The target is a methyltransferase FkbM domain-containing protein from Pseudomonadota: MSIFTKTKQRFRRKRLFDLGIIPKEIDTAKLYGGDHGWVVDYSKLNSNSVVYSVGVGSNIDFDLALIQELKLKVYAFDPTPRSIEWIEKQSLSKSFKFIPVGLGSNDGEMEFFPPRKESSSHFSPIDRYNNLEVETIKAPVKTLKSIAQEFGHQTIDLLKMDIEGAEYEVIDNLEEQEVEINQILIEFHHMYKGISLDETKNAIDKLRKLGFELFHISQRTYEFSFRKT

The starting binder is a nanobody, numbered sequentially along its chain: DVQLVESGGGLVQAGGSLRLSCAASGFNIEYYDMYWGRQAPGKGREWVSGILVSDGDTYYASSVKGRFTISRDNAKNTLYLQMNNLKPEDTALYYCATDKDDGGDDDDDDIYWGQGTQVTVSS

Structure prediction before any mutation:
Amino acid sequence: MSIFTKTKQRFRRKRLFDLGIIPKEIDTAKLYGGDHGWVVDYSKLNSNSVVYSVGVGSNIDFDLALIQELKLKVYAFDPTPRSIEWIEKQSLSKSFKFIPVGLGSNDGEMEFFPPRKESSSHFSPIDRYNNLEVETIKAPVKTLKSIAQEFGHQTIDLLKMDIEGAEYEVIDNLEEQEVEINQILIEFHHMYKGISLDETKNAIDKLRKLGFELFHISQRTYEFSFRKT
Amino acid sequence: DVQLVESGGGLVQAGGSLRLSCAASGFNIEYYDMYWGRQAPGKGREWVSGILVSDGDTYYASSVKGRFTISRDNAKNTLYLQMNNLKPEDTALYYCATDKDDGGDDDDDDIYWGQGTQVTVSS
């Protein structure tokens, strides 16, 4: 990683610090999934834990690491054609359950804009490029409540969200979902045009009011780990 | 093709001002973070300033803060650096850059650089 990139990361972290977004470090945090992994409080996870991994893309290293190390099942969700096709080519254990549905604030369909690179699976409900010649896709989304009811889950022990800008509305509706969540991992998208850092600050404040404590921020400064206290 | 062409450099006396331009083609600067960097002779490339796509926030290296101003004109697809109260230590080749990262993955291979424009500040 270049000095230029390290300086960008330092600046982004300073922006968070100036807003009072500072993780409270814990002794039970561990990185799962390597370079593109997530930091998890493993102390309350076991082989019976309910884990939802939302936003798969073309990388399941985190999900596989959890399955291997904690001997648990992962329910993974991604409605995008690229991710569905990619998953179909993988040889996966019974412990990895893929559902071709997205997470949203309401049940239904959501329009997704394609990424700028055809090799990318970063479909987004945000029109990042204002390109009228680009075909969108429509894909099914469900609320957290609807997903949990379908699988008979009253508690989600770990929720990972990397949903390309839809996380803010999901957080807004979280209390209404009537699902207990013990730990949340979120990639925020305030690097996208139209999503400010203040929106991320507001989302973090909402999580704090719901009893979540921030305990880790990634080196890239976009992945955040929260646990219920 | 992504291209970044800097202009506006030159020789200036200490205390003077210059305005650098970076004309972009092959992409719309409105949708990407944009940066200025510089390289003095015999030194590594130093970060100078950035402007963020998300909210338009700007930031500066401590050595230039209060003297330099980054801005952009999306209609002209051009990035600017206004340099005031120039000092001999500002002498460098100045580059604009864009991070064409599709999701904030911080891959150095996604950084595109211009060829640079020389700024020389005499004492």

All structures and changes in binding described here are predictions, not laboratory measurements.

## Ser54 and Lys100

What happens if the binder's Ser54 goes to Thr and Lys100 to Asp? Ser54 hydrogen-bonds to the target's His190 backbone and rests on Met191, while Lys100 grazes target Arg116.

The mutant is predicted to be harmless. Thr54 keeps the hydrogen bond, and Asp100 takes over a salt bridge to target Lys117 from binder Asp110, probably an even trade. The starting design remains the reference, the best so far and the base for further edits.

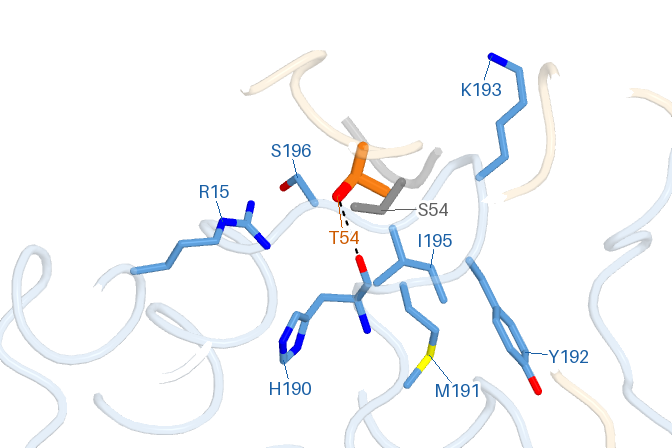
Ser54 to Thr near target His190, Met191 and Ser196, with the old side chain gray, the new one orange and target residues blue. These views use one predicted model apiece and draw its polar contacts as dashes; some don't hold up in repeat predictions, and the text doesn't count them.

## Lys100 and Asp105

Binder Lys100 and Asp105 only brush the target's Arg116 and Arg220, respectively. What comes of Lys100 to Arg with Asp105 to Tyr?

Predicted binding hardly moves, and the reference stays. Tyr105 lies against target His122 and Arg220, but Arg100 sits near the like-charged target Arg116, which may cancel any gain.

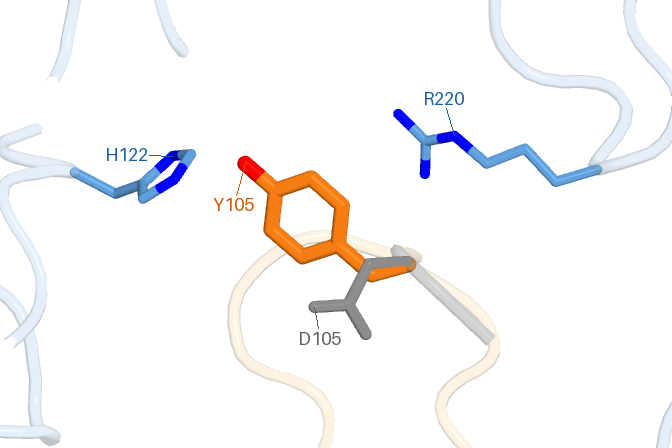
Asp105 to Tyr beside target His122 and Arg220.

## Asp55 and Tyr59

How does the binder take Asp55 to Ile and Tyr59 to Ser? Asp55 forms a salt bridge with target Arg15, and Tyr59 leans on target Phe11.

These edits are expected to hurt and are dropped. Both new residues still touch the target, but the binder shifts, losing the Glu30 salt bridge to target Lys193 and the Ser54 bond to target His190. Removing an acid beside an arginine may contribute.

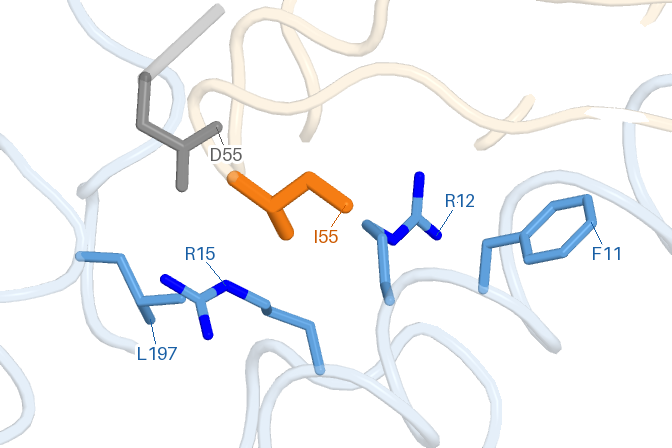
Asp55 to Ile near target Arg12, Arg15 and Leu197, with the old binder laid onto the new pose.

## Tyr31 and Gly104

Binder Tyr31 nestles against target Arg128, Tyr129, Asn130 and Lys193, and the Gly104 backbone hydrogen-bonds to target Arg220. What do Tyr31 to Thr and Gly104 to Ser do?

They are predicted to be very harmful. The binder can no longer be placed reliably, so contacts offer no explanation, though threonine probably cannot cover the surface that the ring does.

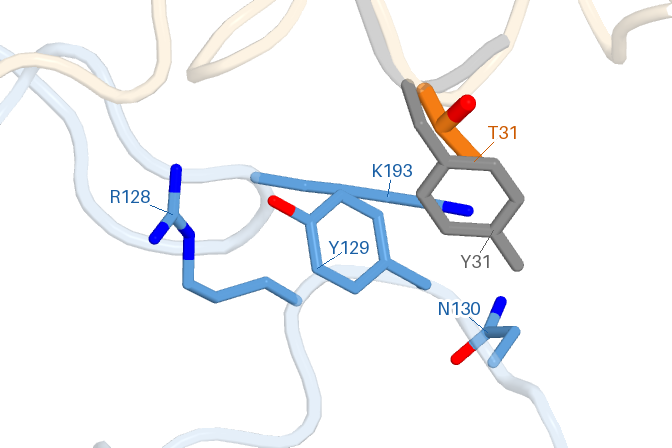
Tyr31 to Thr with target Arg128, Tyr129, Asn130 and Lys193.

## Gly104 and Asp108

What about Gly104 to Tyr with Asp108 to His? Gly104 bonds to target Arg220, while Asp108 hydrogen-bonds to Ser2 and Thr5 at the start of the target's first helix.

This mutant is expected to hurt badly and is discarded. Its position on the target is uncertain; either the added bulk or the missing aspartate could be responsible.

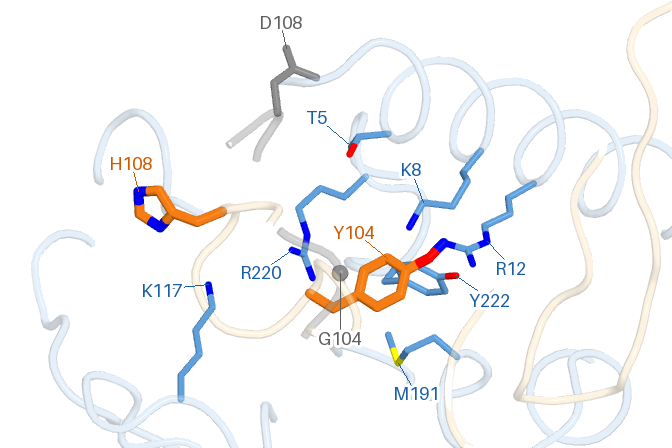
Gly104 to Tyr and Asp108 to His with target Thr5, Lys8, Arg220 and Tyr222.

## Asp101 and Gly104

Binder Asp101 has no lasting target contact, and Gly104 still holds target Arg220. How do Asp101 to Arg and Gly104 to Asn fare?

The pair is predicted to be harmless, leaving the reference unchanged. Asn104 hydrogen-bonds to target Glu187 and Glu223, so glycine is not essential here. Possibly offsetting this, Arg101 approaches target Arg12, and binder Asp102 loses its salt bridge to target Arg128.

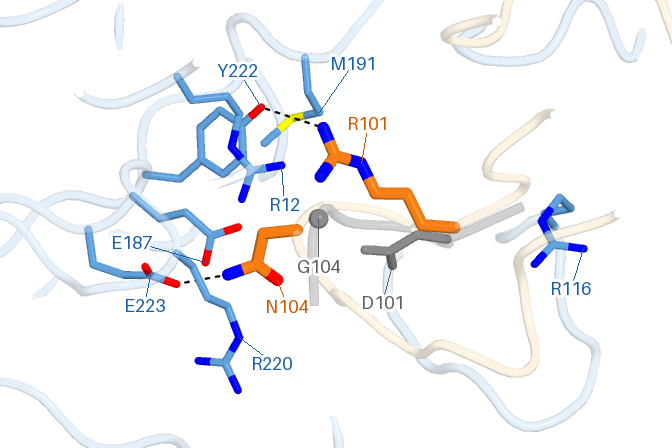
Gly104 to Asn and Asp101 to Arg near target Arg12, Glu187, Tyr222 and Glu223.

## Tyr32 and Asp102

What follows from Tyr32 to Trp and Asp102 to Pro? Tyr32 contacts target Arg116 and Tyr129. Asp102 pairs with target Arg128 and hydrogen-bonds to target Ser120 and Tyr129.

Together they are predicted to be helpful, and the mutant becomes the reference. Trp32 lies against target Arg116 and Arg128, bonding to the latter's backbone, and binder Val53 gains contact with target Tyr192. Pro102 makes only light contact, so any contribution may come from stiffening its loop, CDR3.

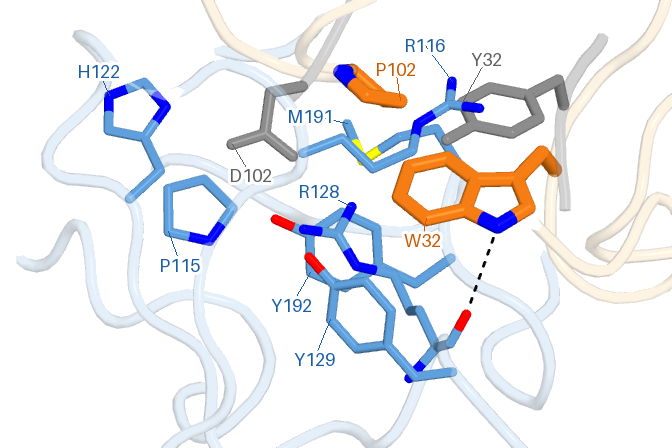
Asp102 to Pro and Tyr32 to Trp among target Arg116, Arg128, Tyr129 and Tyr192.

## Ser54 and Gly104

Binder Ser54 still bonds to the target's His190 backbone, while Gly104 now just skims target His122 and Arg220. What is the effect of Ser54 to Glu with Gly104 to Ser?

It is predicted to be very harmful, and no dependable complex emerges. Glutamate cannot donate a hydrogen bond as serine does, but Ser104 also appears in an earlier poor mutant, so both are suspects.

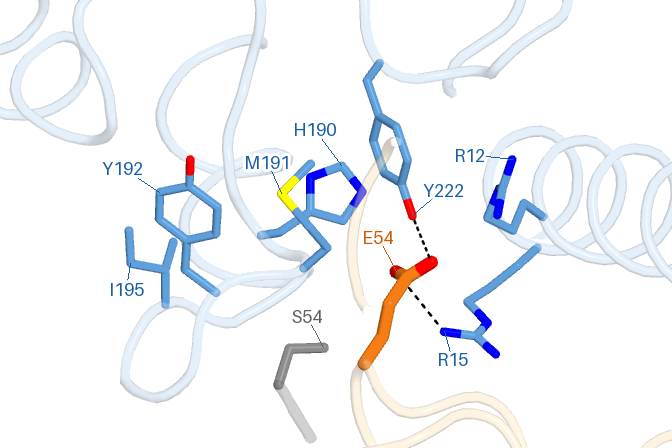
Ser54 to Glu near target Arg15, His190 and Met191.

## Asn28 and Val53

Do Asn28 to Asp and Val53 to Ala matter? Asn28 bonds to the target's Asn130 backbone, and Val53 sits against target Tyr192 and Lys193.

They are expected neither to help nor to hurt, and are not kept. Asp28 still bonds to Asn130, while Ala53 makes little contact. A restored salt bridge from binder Asp57 to target Arg15 may compensate.

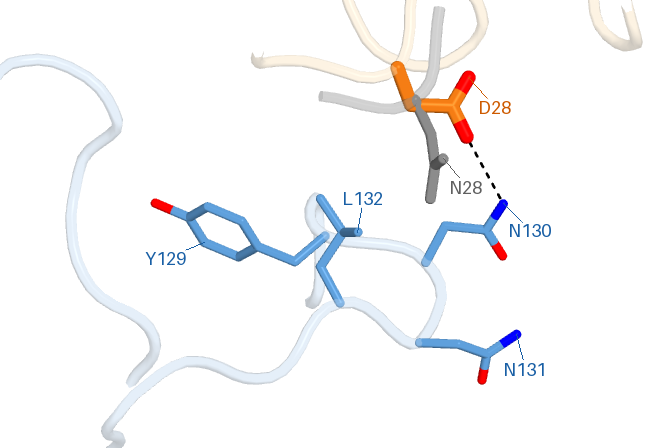
Asn28 to Asp beside target Asn130 and Leu132.

## Ser54 and Lys100 revisited

What if Ser54 to Glu comes with Lys100 to Arg instead? In the reference, Ser54 holds the target's His190 backbone and Lys100 rests against target Lys117.

The combination is expected to hurt severely, leaving no trustworthy structure to inspect. Since Arg100 is tolerated in an earlier mutant, the glutamate is the likelier cause.

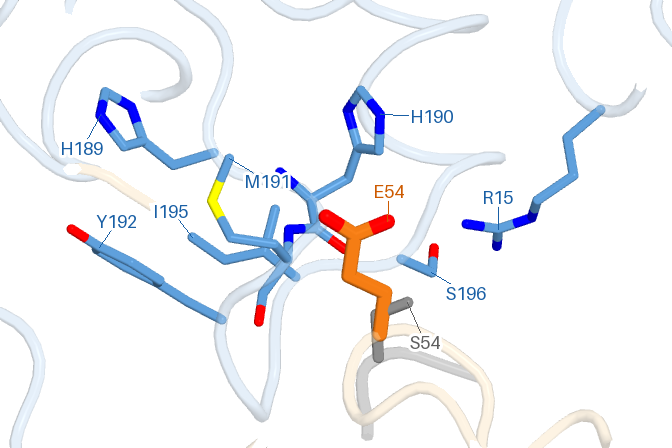
Ser54 to Glu near target His190, Met191 and Ser196, with the mutant laid onto the earlier design's pose.

## Asn28 and Tyr31

Binder Asn28 and Tyr31 both hydrogen-bond to target Asn130, and Tyr31 also meets target Asp127, Arg128 and Lys193. What if Asn28 goes to Thr and Tyr31 to Phe?

The edits are predicted to be harmless, and the reference stands. Both bonds disappear, but Phe31 stays against Asn130 and Lys193, suggesting that the ring matters more than its hydroxyl.

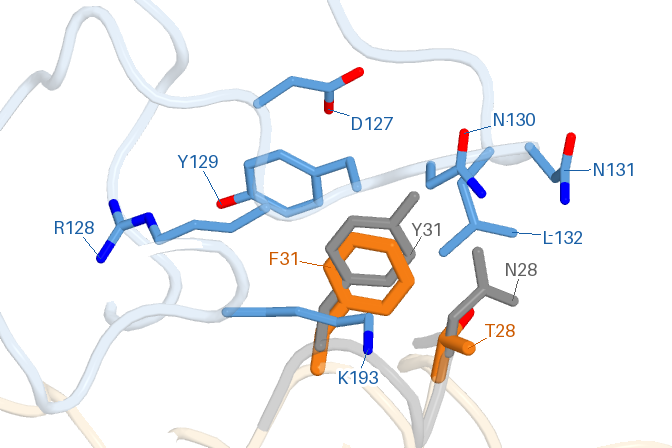
Tyr31 to Phe and Asn28 to Thr beside target Arg128, Asn130 and Lys193.

## Trp32 and Gly103

What do Trp32 to Arg and Gly103 to Ser bring? Trp32 lies against target Arg116 and Arg128, while Gly103 only grazes target His122, Glu187, Met191 and Tyr222.

They are expected to help, and both enter the reference. Arg32 makes no stable contact, but Ser103 hydrogen-bonds to target Tyr192 and, through its backbone, to Arg220. Binder Asp57 regains its salt bridge, and Ser54 switches to the target's Leu197 backbone. These gains may outweigh the lost tryptophan contacts.

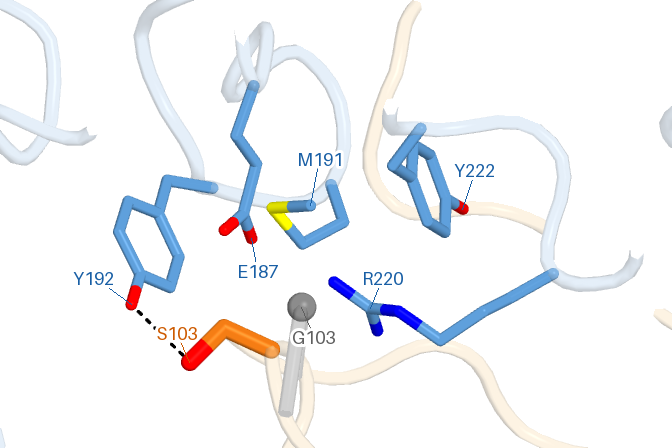
Gly103 to Ser near target Met191, Tyr192 and Arg220.

## Ser54 and Ser103

With binder Ser54 bonded to target Leu197, and Ser103 to target Tyr192 and Arg220, how do Ser54 to Asp and Ser103 to Asp fare?

They are predicted to be very harmful and are dropped. Asp54 pairs with target Arg12 and Asp103 with target Arg116, but the binder moves, losing contacts with target Lys193 and Arg15. The new salt bridges apparently cannot replace the fit that the serines allow.

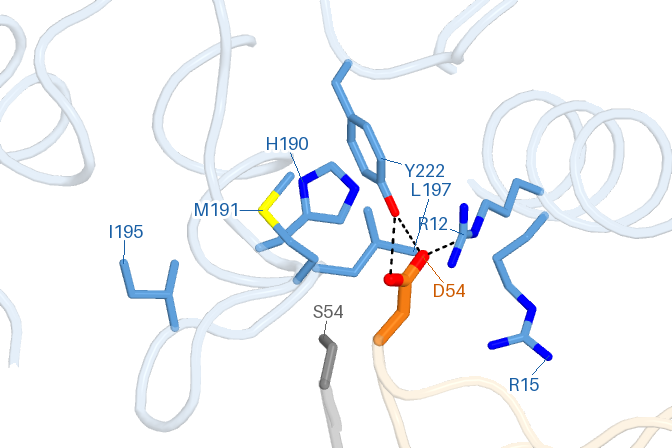
Ser54 to Asp among target Arg12, Leu197 and Tyr222.

## Val53 and Gly104

Binder Val53 now touches target Met191, Tyr192 and Lys193, and the Gly104 backbone again bonds to target Arg220. What comes of Val53 to Ala with Gly104 to Pro?

The pair is predicted to be helpful and is kept. Pro104 retains the Arg220 bond and settles against target Met191 and Tyr222. Ala53 makes little contact, Ser54 returns to target His190, and Ser103 loses its bond to target Tyr192. Proline may add packing and rigidity, though its effect is not tested alone.

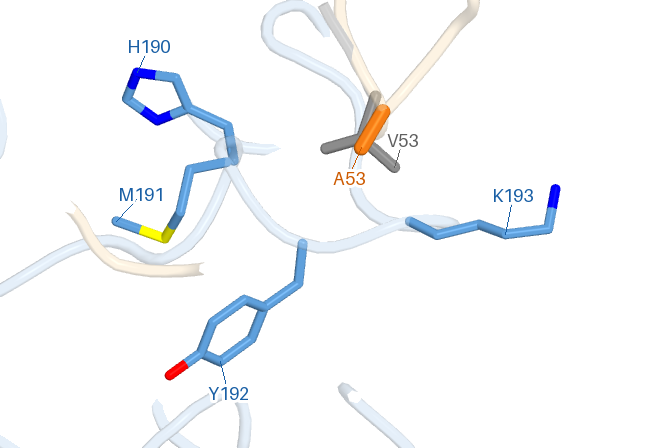
Val53 to Ala beside target Met191, Tyr192 and Lys193.

## What the target wants

That last mutant is the best overall, with predicted binding far better than the start. It carries Tyr32 to Arg, Val53 to Ala, Asp102 to Pro, Gly103 to Ser and Gly104 to Pro: DVQLVESGGGLVQAGGSLRLSCAASGFNIEYRDMYWGRQAPGKGREWVSGILASDGDTYYASSVKGRFTISRDNAKNTLYLQMNNLKPEDTALYYCATDKDPSPDDDDDDIYWGQGTQVTVSS

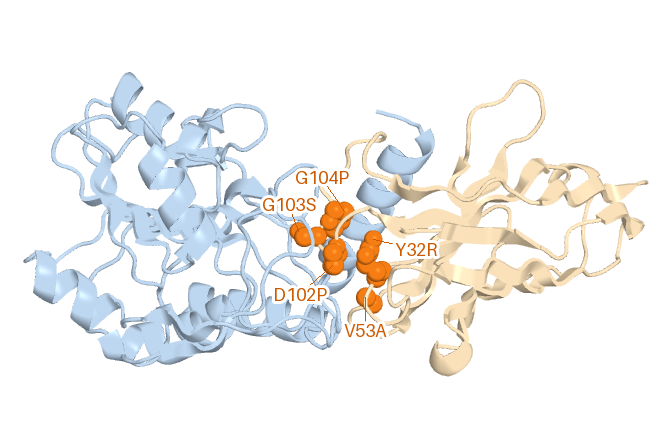
The final complex, with the target pale blue, the binder pale orange and side chains that differ from the start as orange spheres.

The predictions favor acids facing the target's positive charges: binder Asp99, Asp106, Asp55 and Asp57 along target Lys8, Arg12 and Arg15, and binder Glu30 at target Lys193. Binder Asp108 holds the start of the first helix, while the aromatics Tyr35, Trp47, Tyr59 and Trp113 cover target Phe4 and Phe11. Most of these positions go unedited, so their importance is inferred from contacts.

The predictions also favor a ring at binder position 31, a small hydroxyl side chain at 54, and proline, serine and proline at 102 to 104, against target Met191, Tyr192 and Tyr222. They disfavor acids at 54, serine or tyrosine at 104, and giving up Asp55 or Asp108, although each of these warnings rests on paired edits.